The target is a bacterial DUF3806 domain-containing protein. The site is a patch of helices and adjoining loops, where aromatic and aliphatic side chains lie among polar and charged ones.

Target sequence: MEQRVEAPNDEDLARIERQREWVRGHFEPASQPLYEEYDQKLRLLDAILQNGWIEPSETWKLQSLGITLGDAFVQRCGFEWVSVEDEYGRDPALRLPGTTIILYPLTMISKRVERGESVDVYSLIDGVAQKADELRASLQQPT

Starting antibody Fv: VH: QVQLVQSGAEVKKPGASVKVSCKAFGYISTNIAMHWVRQAPGQGLEWVGWIIPFVKMTNYAQKFQGRVTMTRDTSISTAYMELSRLRSDDTAVYYCARPSNRRSKEYIWGQGTMVTVSS VL: DIQMTQSPSSVSASVGDRVTIACRASESVYSRLNWYQQRPGKAPQLLIYAASNLHSGVPSRFSGSGSGTDFTLTINSLQPEDFATYYCQQGSQDSVTFGGGTKLEIK

Predicted starting complex, target first:
Amino acid sequence: MEQRVEAPNDEDLARIERQREWVRGHFEPASQPLYEEYDQKLRLLDAILQNGWIEPSETWKLQSLGITLGDAFVQRCGFEWVSVEDEYGRDPALRLPGTTIILYPLTMISKRVERGESVDVYSLIDGVAQKADELRASLQQPT
Amino acid sequence: QVQLVQSGAEVKKPGASVKVSCKAFGYISTNIAMHWVRQAPGQGLEWVGWIIPFVKMTNYAQKFQGRVTMTRDTSISTAYMELSRLRSDDTAVYYCARPSNRRSKEYIWGQGTMVTVSS
Amino acid sequence: DIQMTQSPSSVSASVGDRVTIACRASESVYSRLNWYQQRPGKAPQLLIYAASNLHSGVPSRFSGSGSGTDFTLTINSLQPEDFATYYCQQGSQDSVTFGGGTKLEIK
């Protein structure tokens, strides 16, 4: 039952990179460096989602969008990639440094798509950023 | 309602390039892919690729990788497909098409552009 | 690449007949399978989307069925205007593939 949170190992990083490459590959080859820009990640995700190419059952593809969403959280909100291991497996996640807050971006898009919901990645990130700021402020209050 | 109007017929020699335009009239979502499909005389439909005009996103069929380039001029609501190093078997009608309703997957098609490649 | 195999390649039928056209994908395309009608000299026109949904304005004599890899277009009570070529198309991925087409000839 114990959850173990640690830095990604080489195998974790390779898994993340394979999924990142699939998403980044939707840019034309000369434009793939745009992936590194925060705004371009969001535009890429929104375009893929709006074109409706992905079935709710295509878990690997939906999780790959979650990897790119996670990269955007790192840039916007200061999260860091970690690996979370428990009795059910080992998965990438995000931790807000200096806290115990863990975000699971791989399922944020997939859970909504499975429920038949539209996904607005801009609203999703703005909501998380607001929560992260509130939590940082509350942790700084004690003294 | 969206309408797609394509440029006129082209006659080219082998080894040349051709650039076909597709102008959209009516409301256009810039996040929806514009597809290009061709049909050689007496043959079936063949997908060439798609471009999402406002985002630097393209996907080309493997057969056309390295010979096709898709671009857009958003100021005039026009998409382009350029095919280089033309061969006689590139002779075809080239169509642009895009979904009008994502949920229905309904496509609106341009009228087609005949490209003839002859020596 | 997902290959789309369409059969038969041609069929001759009489007005009033029931015609069935098959389409098979090399791997699952789920329900993201469309059917198009193309009359000579015209652009293709959508008939069926998402395997079984009639496009607006398509007569009810057209129907589609199937999911995964095996799909069927059925035309009940064939009409003279149905003389055309029919294509299946998968578009559930970031790529697109058409079937080879079925030419429907009316005797």
């Amino acid at each position: 039952m114990e959850q173990r949170v640690e830095a990604p190992n080489d195998e974790d990083l390779a898994r993340i990179e394979r999924q990142r490459e699939w998403v980044r590959g939707h840019f034309e080859p000369a434009s793939q460096p745009l992936y590194e820009e925060y705004d371009q990640k969001l535009r890429l995700l929104d375009a893929i989602l709006q074109n409706g190419w992905i079935e709710p059952s295509e878990t690997w593809k939906l999780q790959s969008l979650g990897i790119t969403l996670g990269d955007a959280f790192v840039q916007r909100c200061g999260f860091e990639w970690v690996s979370v291991e428990d009795e059910y497996g080992r998965d990438p996640a995000l931790r807000l440094p200096g806290t115990t807050i863990i975000l699971y971006p791989l399922t944020m898009i997939s859970k909504r798509v499975e429920r038949g919901e539209s996904v607005d990645v801009y609203s999703l990130i703005d909501g998380v950023a607001q929560k992260a700021d509130e939590l940082r402020a509350s942790l700084q209050q004690p003294t | 309602q969206v309408q797609l109007v394509q440029s006129g017929a082209e006659v080219k020699k082998p080894g040349a390039s051709v650039k076909v335009s597709c102008k959209a009239f009516g409301y256009i979502s810039t996040n929806i892919a514009m597809h290009w499909v061709r049909q050689a005389p007496g043959q079936g439909l063949e997908w060439v690729g798609w471009i999402i005009p406002f985002v630097k996103m393209t996907n080309y069929a493997q057969k056309f990788q390295g010979r096709v380039t898709m671009t857009r001029d958003t100021s005039i609501s026009t998409a382009y497909m350029e095919l280089s190093r033309l061969r006689s078997d590139d002779t075809a009608v080239y169509y642009c098409a895009r979904p009008s309703n994502r949920r229905s997957k309904e496509y609106i098609w341009g009228q087609g552009t005949m490209v003839t490649v002859s020596s | 690449d997902i290959q789309m195999t369409q059969s038969p390649s041609s069929v001759s039928a009489s007005v009033g007949d029931r015609v069935t056209i098959a389409c098979r994908a090399s791997e699952s395309v789920y329900s993201r399978l469309n059917w198009y009608q193309q009359r000579p000299g015209k652009a293709p026109q959508l008939l069926i989307y998402a395997a079984s949904n009639l496009h607006s304005g398509v007569p009810s004599r057209f129907s589609g069925s199937g999911s995964g890899t095996d799909f069927t277009l059925t035309i009940n009570s064939l009409q003279p205007e149905d003389f055309a070529t029919y294509y299946c198309q998968q578009g559930s991925q970031d790529s697109v593939t058409f079937g080879g087409g079925t030419k429907l000839e009316i005797k």

Binder residues are marked HC (heavy chain) or LC (light chain), and numbering is sequential along each chain. Every structure and binding effect here was computed rather than measured.

In the starting model, CDR-H1 lay against target D46, Q50 and N51, while CDR-H2 reached target H26 to E28, L44, A47 and W53. The light chain's contacts included the target loop from G52 to E58.

## Candidate 1: HC W50I

HC W50I, in CDR-H2, was predicted to impair binding. The tryptophan had rested against target W53, and with isoleucine the model could not place the antibody reliably. A small branched side chain probably cannot replace the broad surface of an indole ring.

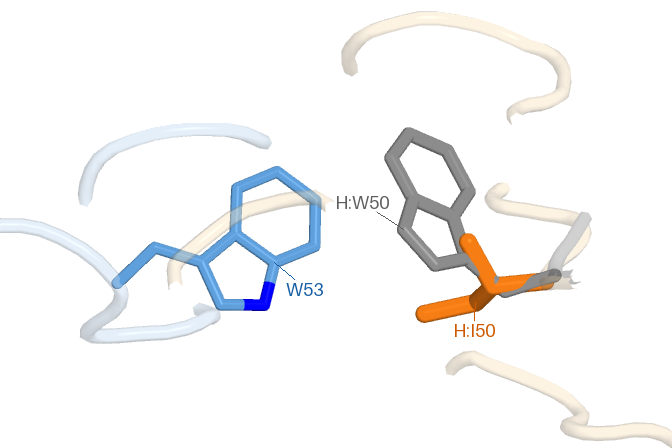
HC W50I overlaid on the earlier pose beside target W53, with the old side chain gray, the new one orange and the target blue. Each close-up shows one of several predicted models, with close polar atoms joined by dashes; a bond that most other predictions lack is treated as absent in the text.

## Candidate 2: HC K56G

Computed binding went down with HC K56G, also in CDR-H2. The lysine had shared a backbone-to-backbone hydrogen bond with target E28 and lain against E28, S31 and L34. No dependable complex emerged for glycine, which removes the side chain and may loosen the backbone.

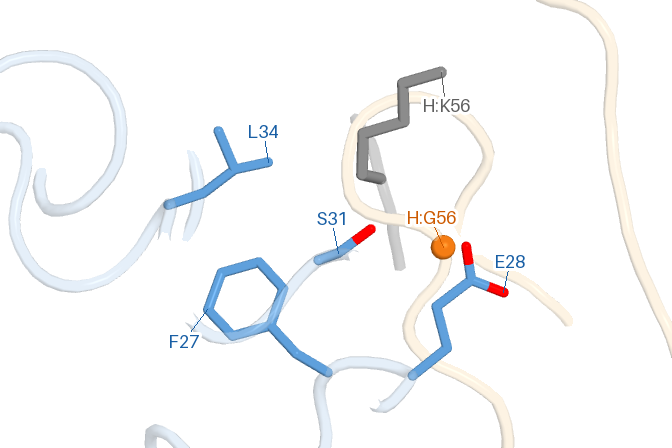
HC K56G with target F27, E28, S31 and L34.

## Candidate 3: LC R32N

LC R32N, in CDR-L1, made the antibody less likely to bind, by the model. Arginine had formed a salt bridge with target E55 and a hydrogen bond to the backbone of target G52. The variant's placement was uncertain, but asparagine is neutral and probably too short to do the same job.

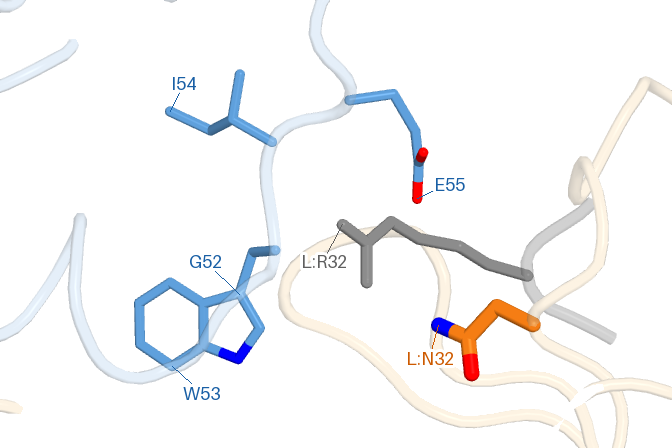
LC R32N with target G52, W53, I54 and E55.

## Candidate 4: HC A33Y

The predicted effect of HC A33Y, in CDR-H1, was negative. Alanine's backbone had hydrogen-bonded to target N51. So close an approach may leave no room for a ring, although there was no trustworthy structure in which to check for a clash.

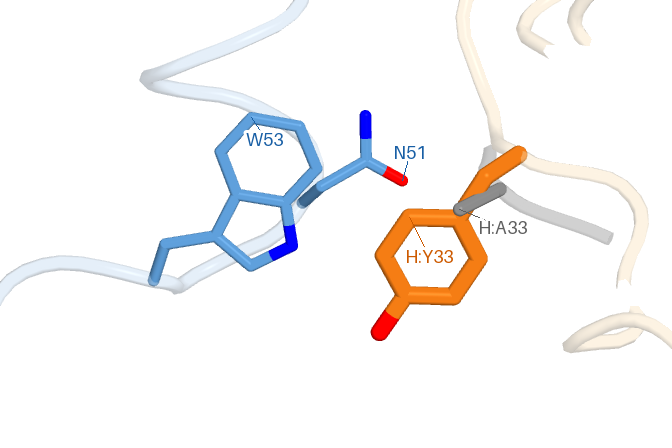
HC A33Y with target N51 and W53.

## Candidate 5: HC I32Y

One position earlier, HC I32Y lowered computed binding. Isoleucine had sat against target Q50, whereas tyrosine's contacts could not be assigned with confidence. Its longer, rigid side chain may fit poorly between the loop and the target helix.

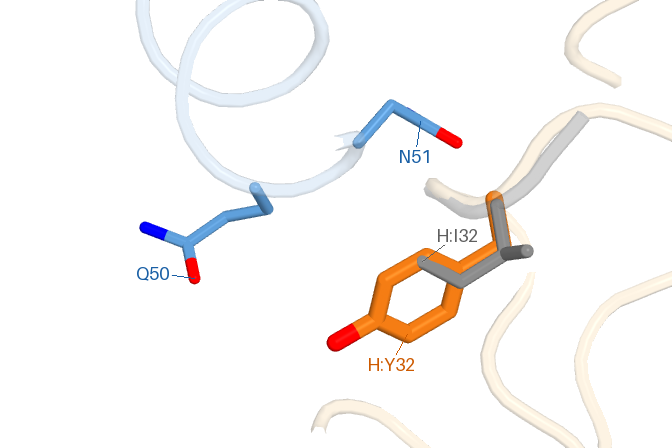
HC I32Y with target Q50 and N51.

## Candidate 6: HC K56L

With HC K56L, the model judged binding less likely. Leucine offers hydrocarbon surface that could in principle meet target S31 and L34, yet no convincing arrangement resulted. Hydrophobicity alone apparently does not replace lysine's reach and charge.

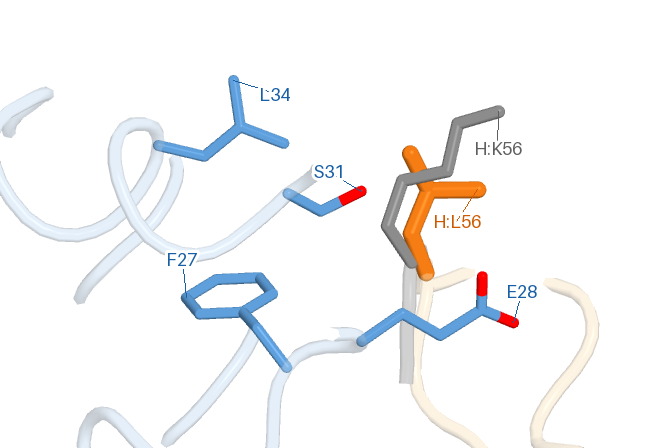
HC K56L near target F27, E28, S31 and L34.

## Candidate 7: HC K56E

HC K56E had a negative predicted effect. It put an acid where lysine had touched target E28, so repulsion is plausible. That remains an inference, since the complex was poorly defined, and it cannot be the whole story, since neutral replacements also lost ground.

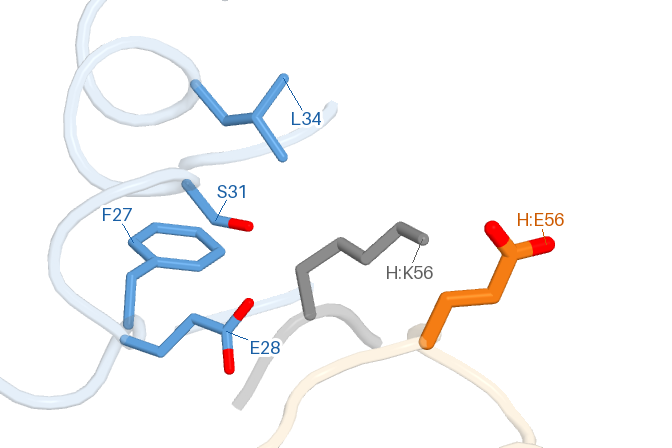
HC K56E beside target F27, E28, S31 and L34.

## Candidate 8: HC K56R

Computed binding fell with HC K56R. Arginine kept the positive charge but gave no reliable binding geometry. Charge alone therefore seems insufficient, and lysine's slim chain may suit the space by target E28, S31 and L34 better than a broad guanidinium group.

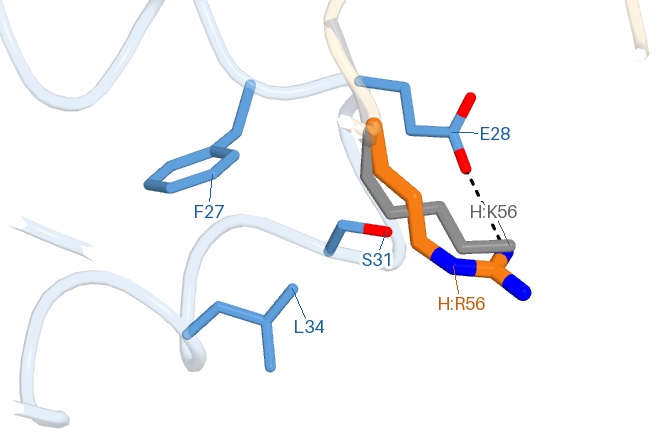
HC K56R alongside target F27, E28, S31 and L34.

## Candidate 9: LC Y30N

In CDR-L1, LC Y30N was predicted to impair binding. Tyrosine had lain against target E55 and E58, and the model could not settle on a placement without it. Aromatic rings can cover the hydrocarbon stems of glutamates, a role for which asparagine is probably too small.

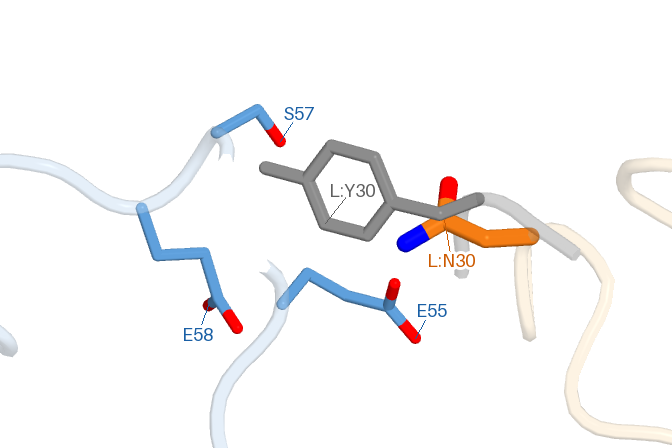
LC Y30N with target E55, S57 and E58.

## Candidate 10: HC K56N

HC K56N left the antibody less likely to bind, by the model. Asparagine has the backbone groups needed to pair with target E28, but the complex was too uncertain to show that bond. As with the other replacements, the loss of lysine's particular shape and charge is a plausible cause.

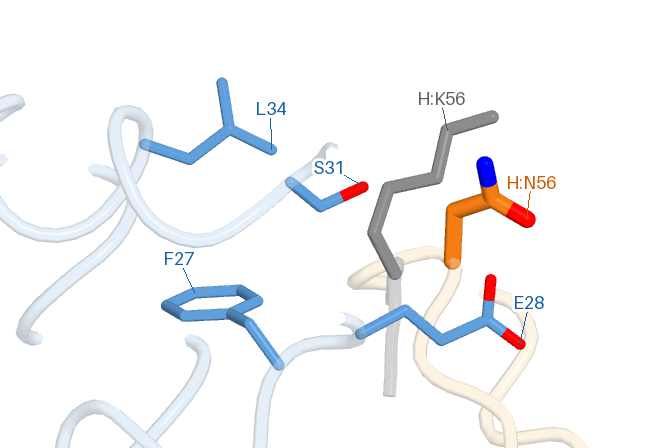
HC K56N with target F27, E28, S31 and L34.

## Candidate 11: LC R32T

For LC R32T, the predicted effect was negative, so the starting Fv remained the best design so far. Threonine's contacts could not be read reliably. Like asparagine, it lacks the charge and length with which arginine engaged target E55 and G52, which may explain both results.

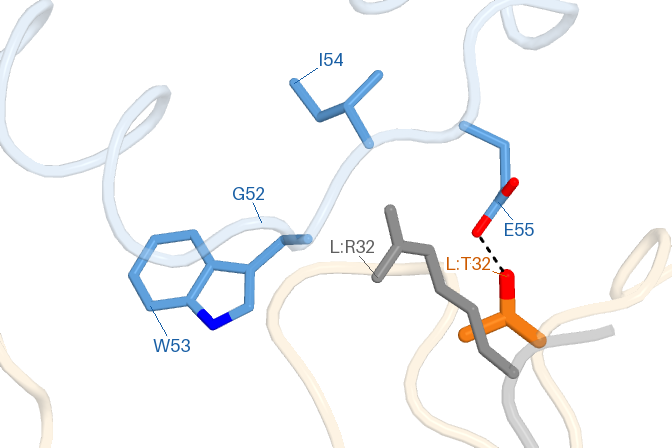
LC R32T near target G52, W53, I54 and E55.

## Candidate 12: HC M57A

Computed binding went up with HC M57A, in CDR-H2, and the mutation was carried forward. Methionine had contacted target H26, F27, L44 and A47, while alanine only grazed target H26, F27, E28 and L44.

Its neighbours gained contacts: HC I52 met target A47, HC V55 met target R43, and HC T58 formed a backbone-to-backbone hydrogen bond with target H26. Methionine may have been propping the loop away from the surface. A residue can touch plenty of target and still be a poor fit.

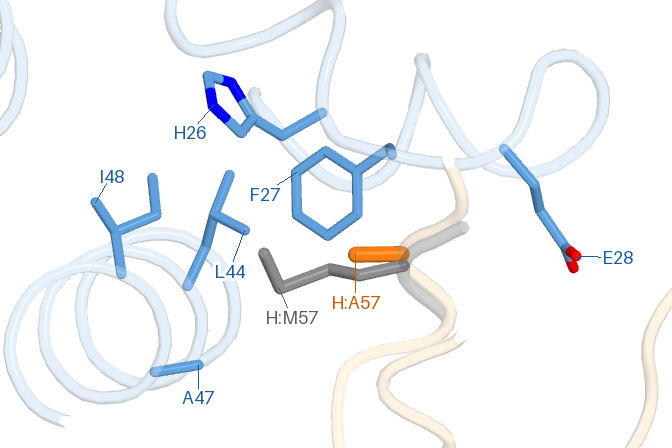
HC M57A with target H26, F27, E28, L44, A47 and I48.

## Candidate 13: HC I52L

Added to that design, HC I52L in CDR-H2 was predicted to improve binding greatly, giving a new best design so far. Isoleucine had touched target A47 and W53, and leucine kept only A47.

Elsewhere, HC V55 gained contact with target F27. However, HC F54 no longer leaned on target R43, nor HC K56 on target E28, and the HC T58 backbone bond to target H26 disappeared. These contacts do not explain so large a gain. Moving the side-chain branch away from the backbone may have let the loop sit more comfortably.

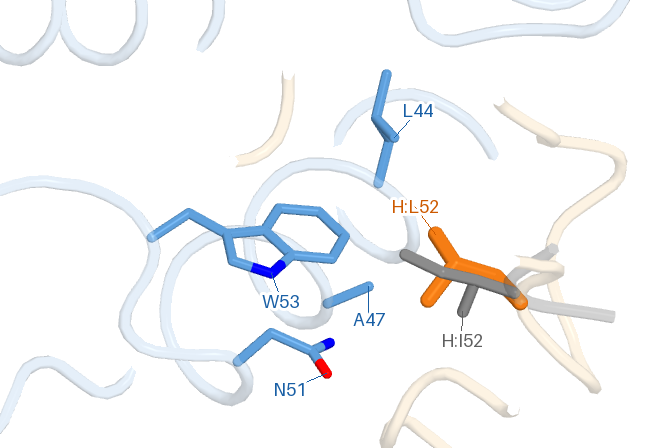
HC I52L with target L44, A47, N51 and W53.

## Candidate 14: LC D94E

LC D94E, in CDR-L3, raised computed binding sharply and was kept alongside both HC mutations. In the preceding design, aspartate had formed a salt bridge with target K61. Glutamate instead hydrogen-bonded to target H26 and nestled against H26 and W53.

The charge was unchanged, which points to reach. Aspartate had contacted target H26 and W53 in the starting model, so the extra methylene may have recovered those partners after the CDR-H2 changes.

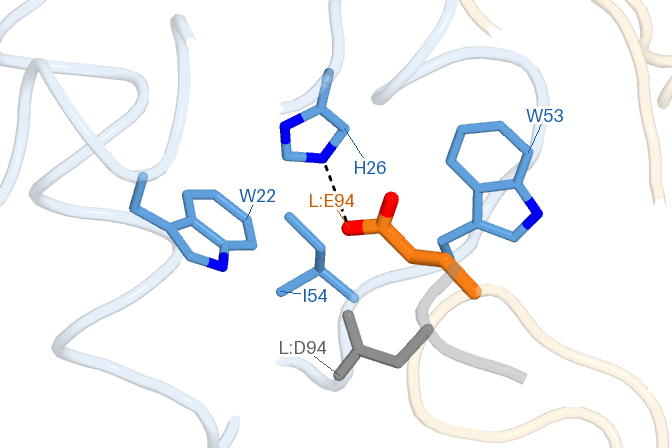
LC D94E with target W22, H26, W53 and I54, the old binder overlaid on the new pose.

## Candidate 15: LC G91D

LC G91D, also in CDR-L3, left computed binding about the same and was not kept. Neither glycine nor aspartate made a persistent contact with the target, so the added charge presumably had little to act on.

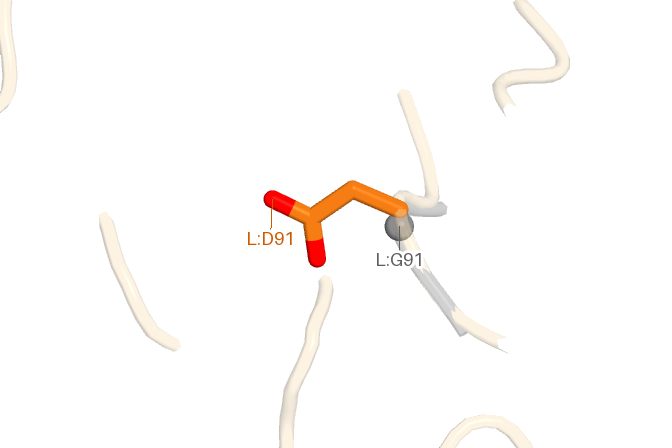
LC G91D, with no target residue near enough to be drawn.

## The resulting design

The best design overall was candidate 14, carrying HC M57A, HC I52L and LC D94E. By the model it was far more likely to bind than the start, and its interface was predicted with confidence.

Final sequence: VH: QVQLVQSGAEVKKPGASVKVSCKAFGYISTNIAMHWVRQAPGQGLEWVGWILPFVKATNYAQKFQGRVTMTRDTSISTAYMELSRLRSDDTAVYYCARPSNRRSKEYIWGQGTMVTVSS VL: DIQMTQSPSSVSASVGDRVTIACRASESVYSRLNWYQQRPGKAPQLLIYAASNLHSGVPSRFSGSGSGTDFTLTINSLQPEDFATYYCQQGSQESVTFGGGTKLEIK

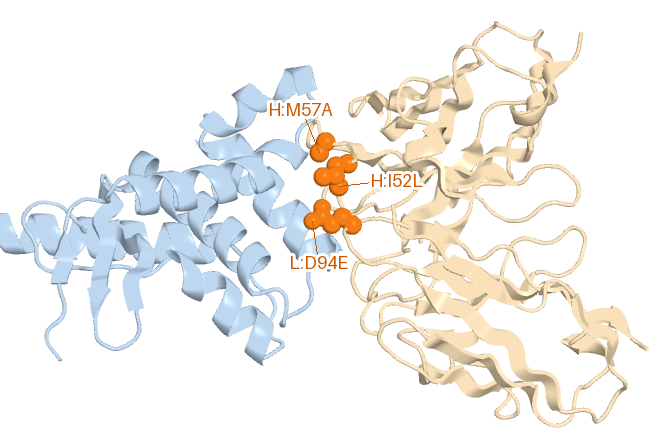
The final complex, with the target pale blue, the binder pale orange and the side chains that differ from the start as orange spheres.

## What this target wants

On the heavy chain, the predictions favored a broad aromatic at HC 50 against target W53, leucine at HC 52 against target A47, lysine at HC 56 along target S31 and L34, and a small alanine at HC 57. Compact HC I32 and HC A33 suited the helix at target Q50 and N51. The final model also had HC V55 against target F27, R43 and L44, hydrogen bonds from HC N31 to target D46 and HC R102 to target Q50, and a salt bridge from framework HC R72 to target E28, though these positions were never varied.

On the light chain, they favored tyrosine at LC 30 over target E55 and E58, a long cation at LC 32 for target E55 and G52, and an acid at LC 94 long enough to reach target H26 and W53.

The predictions argued against bulky rings at HC 32 and HC 33, against shrinking HC W50, LC Y30 or LC R32, and against replacing HC K56, even with arginine.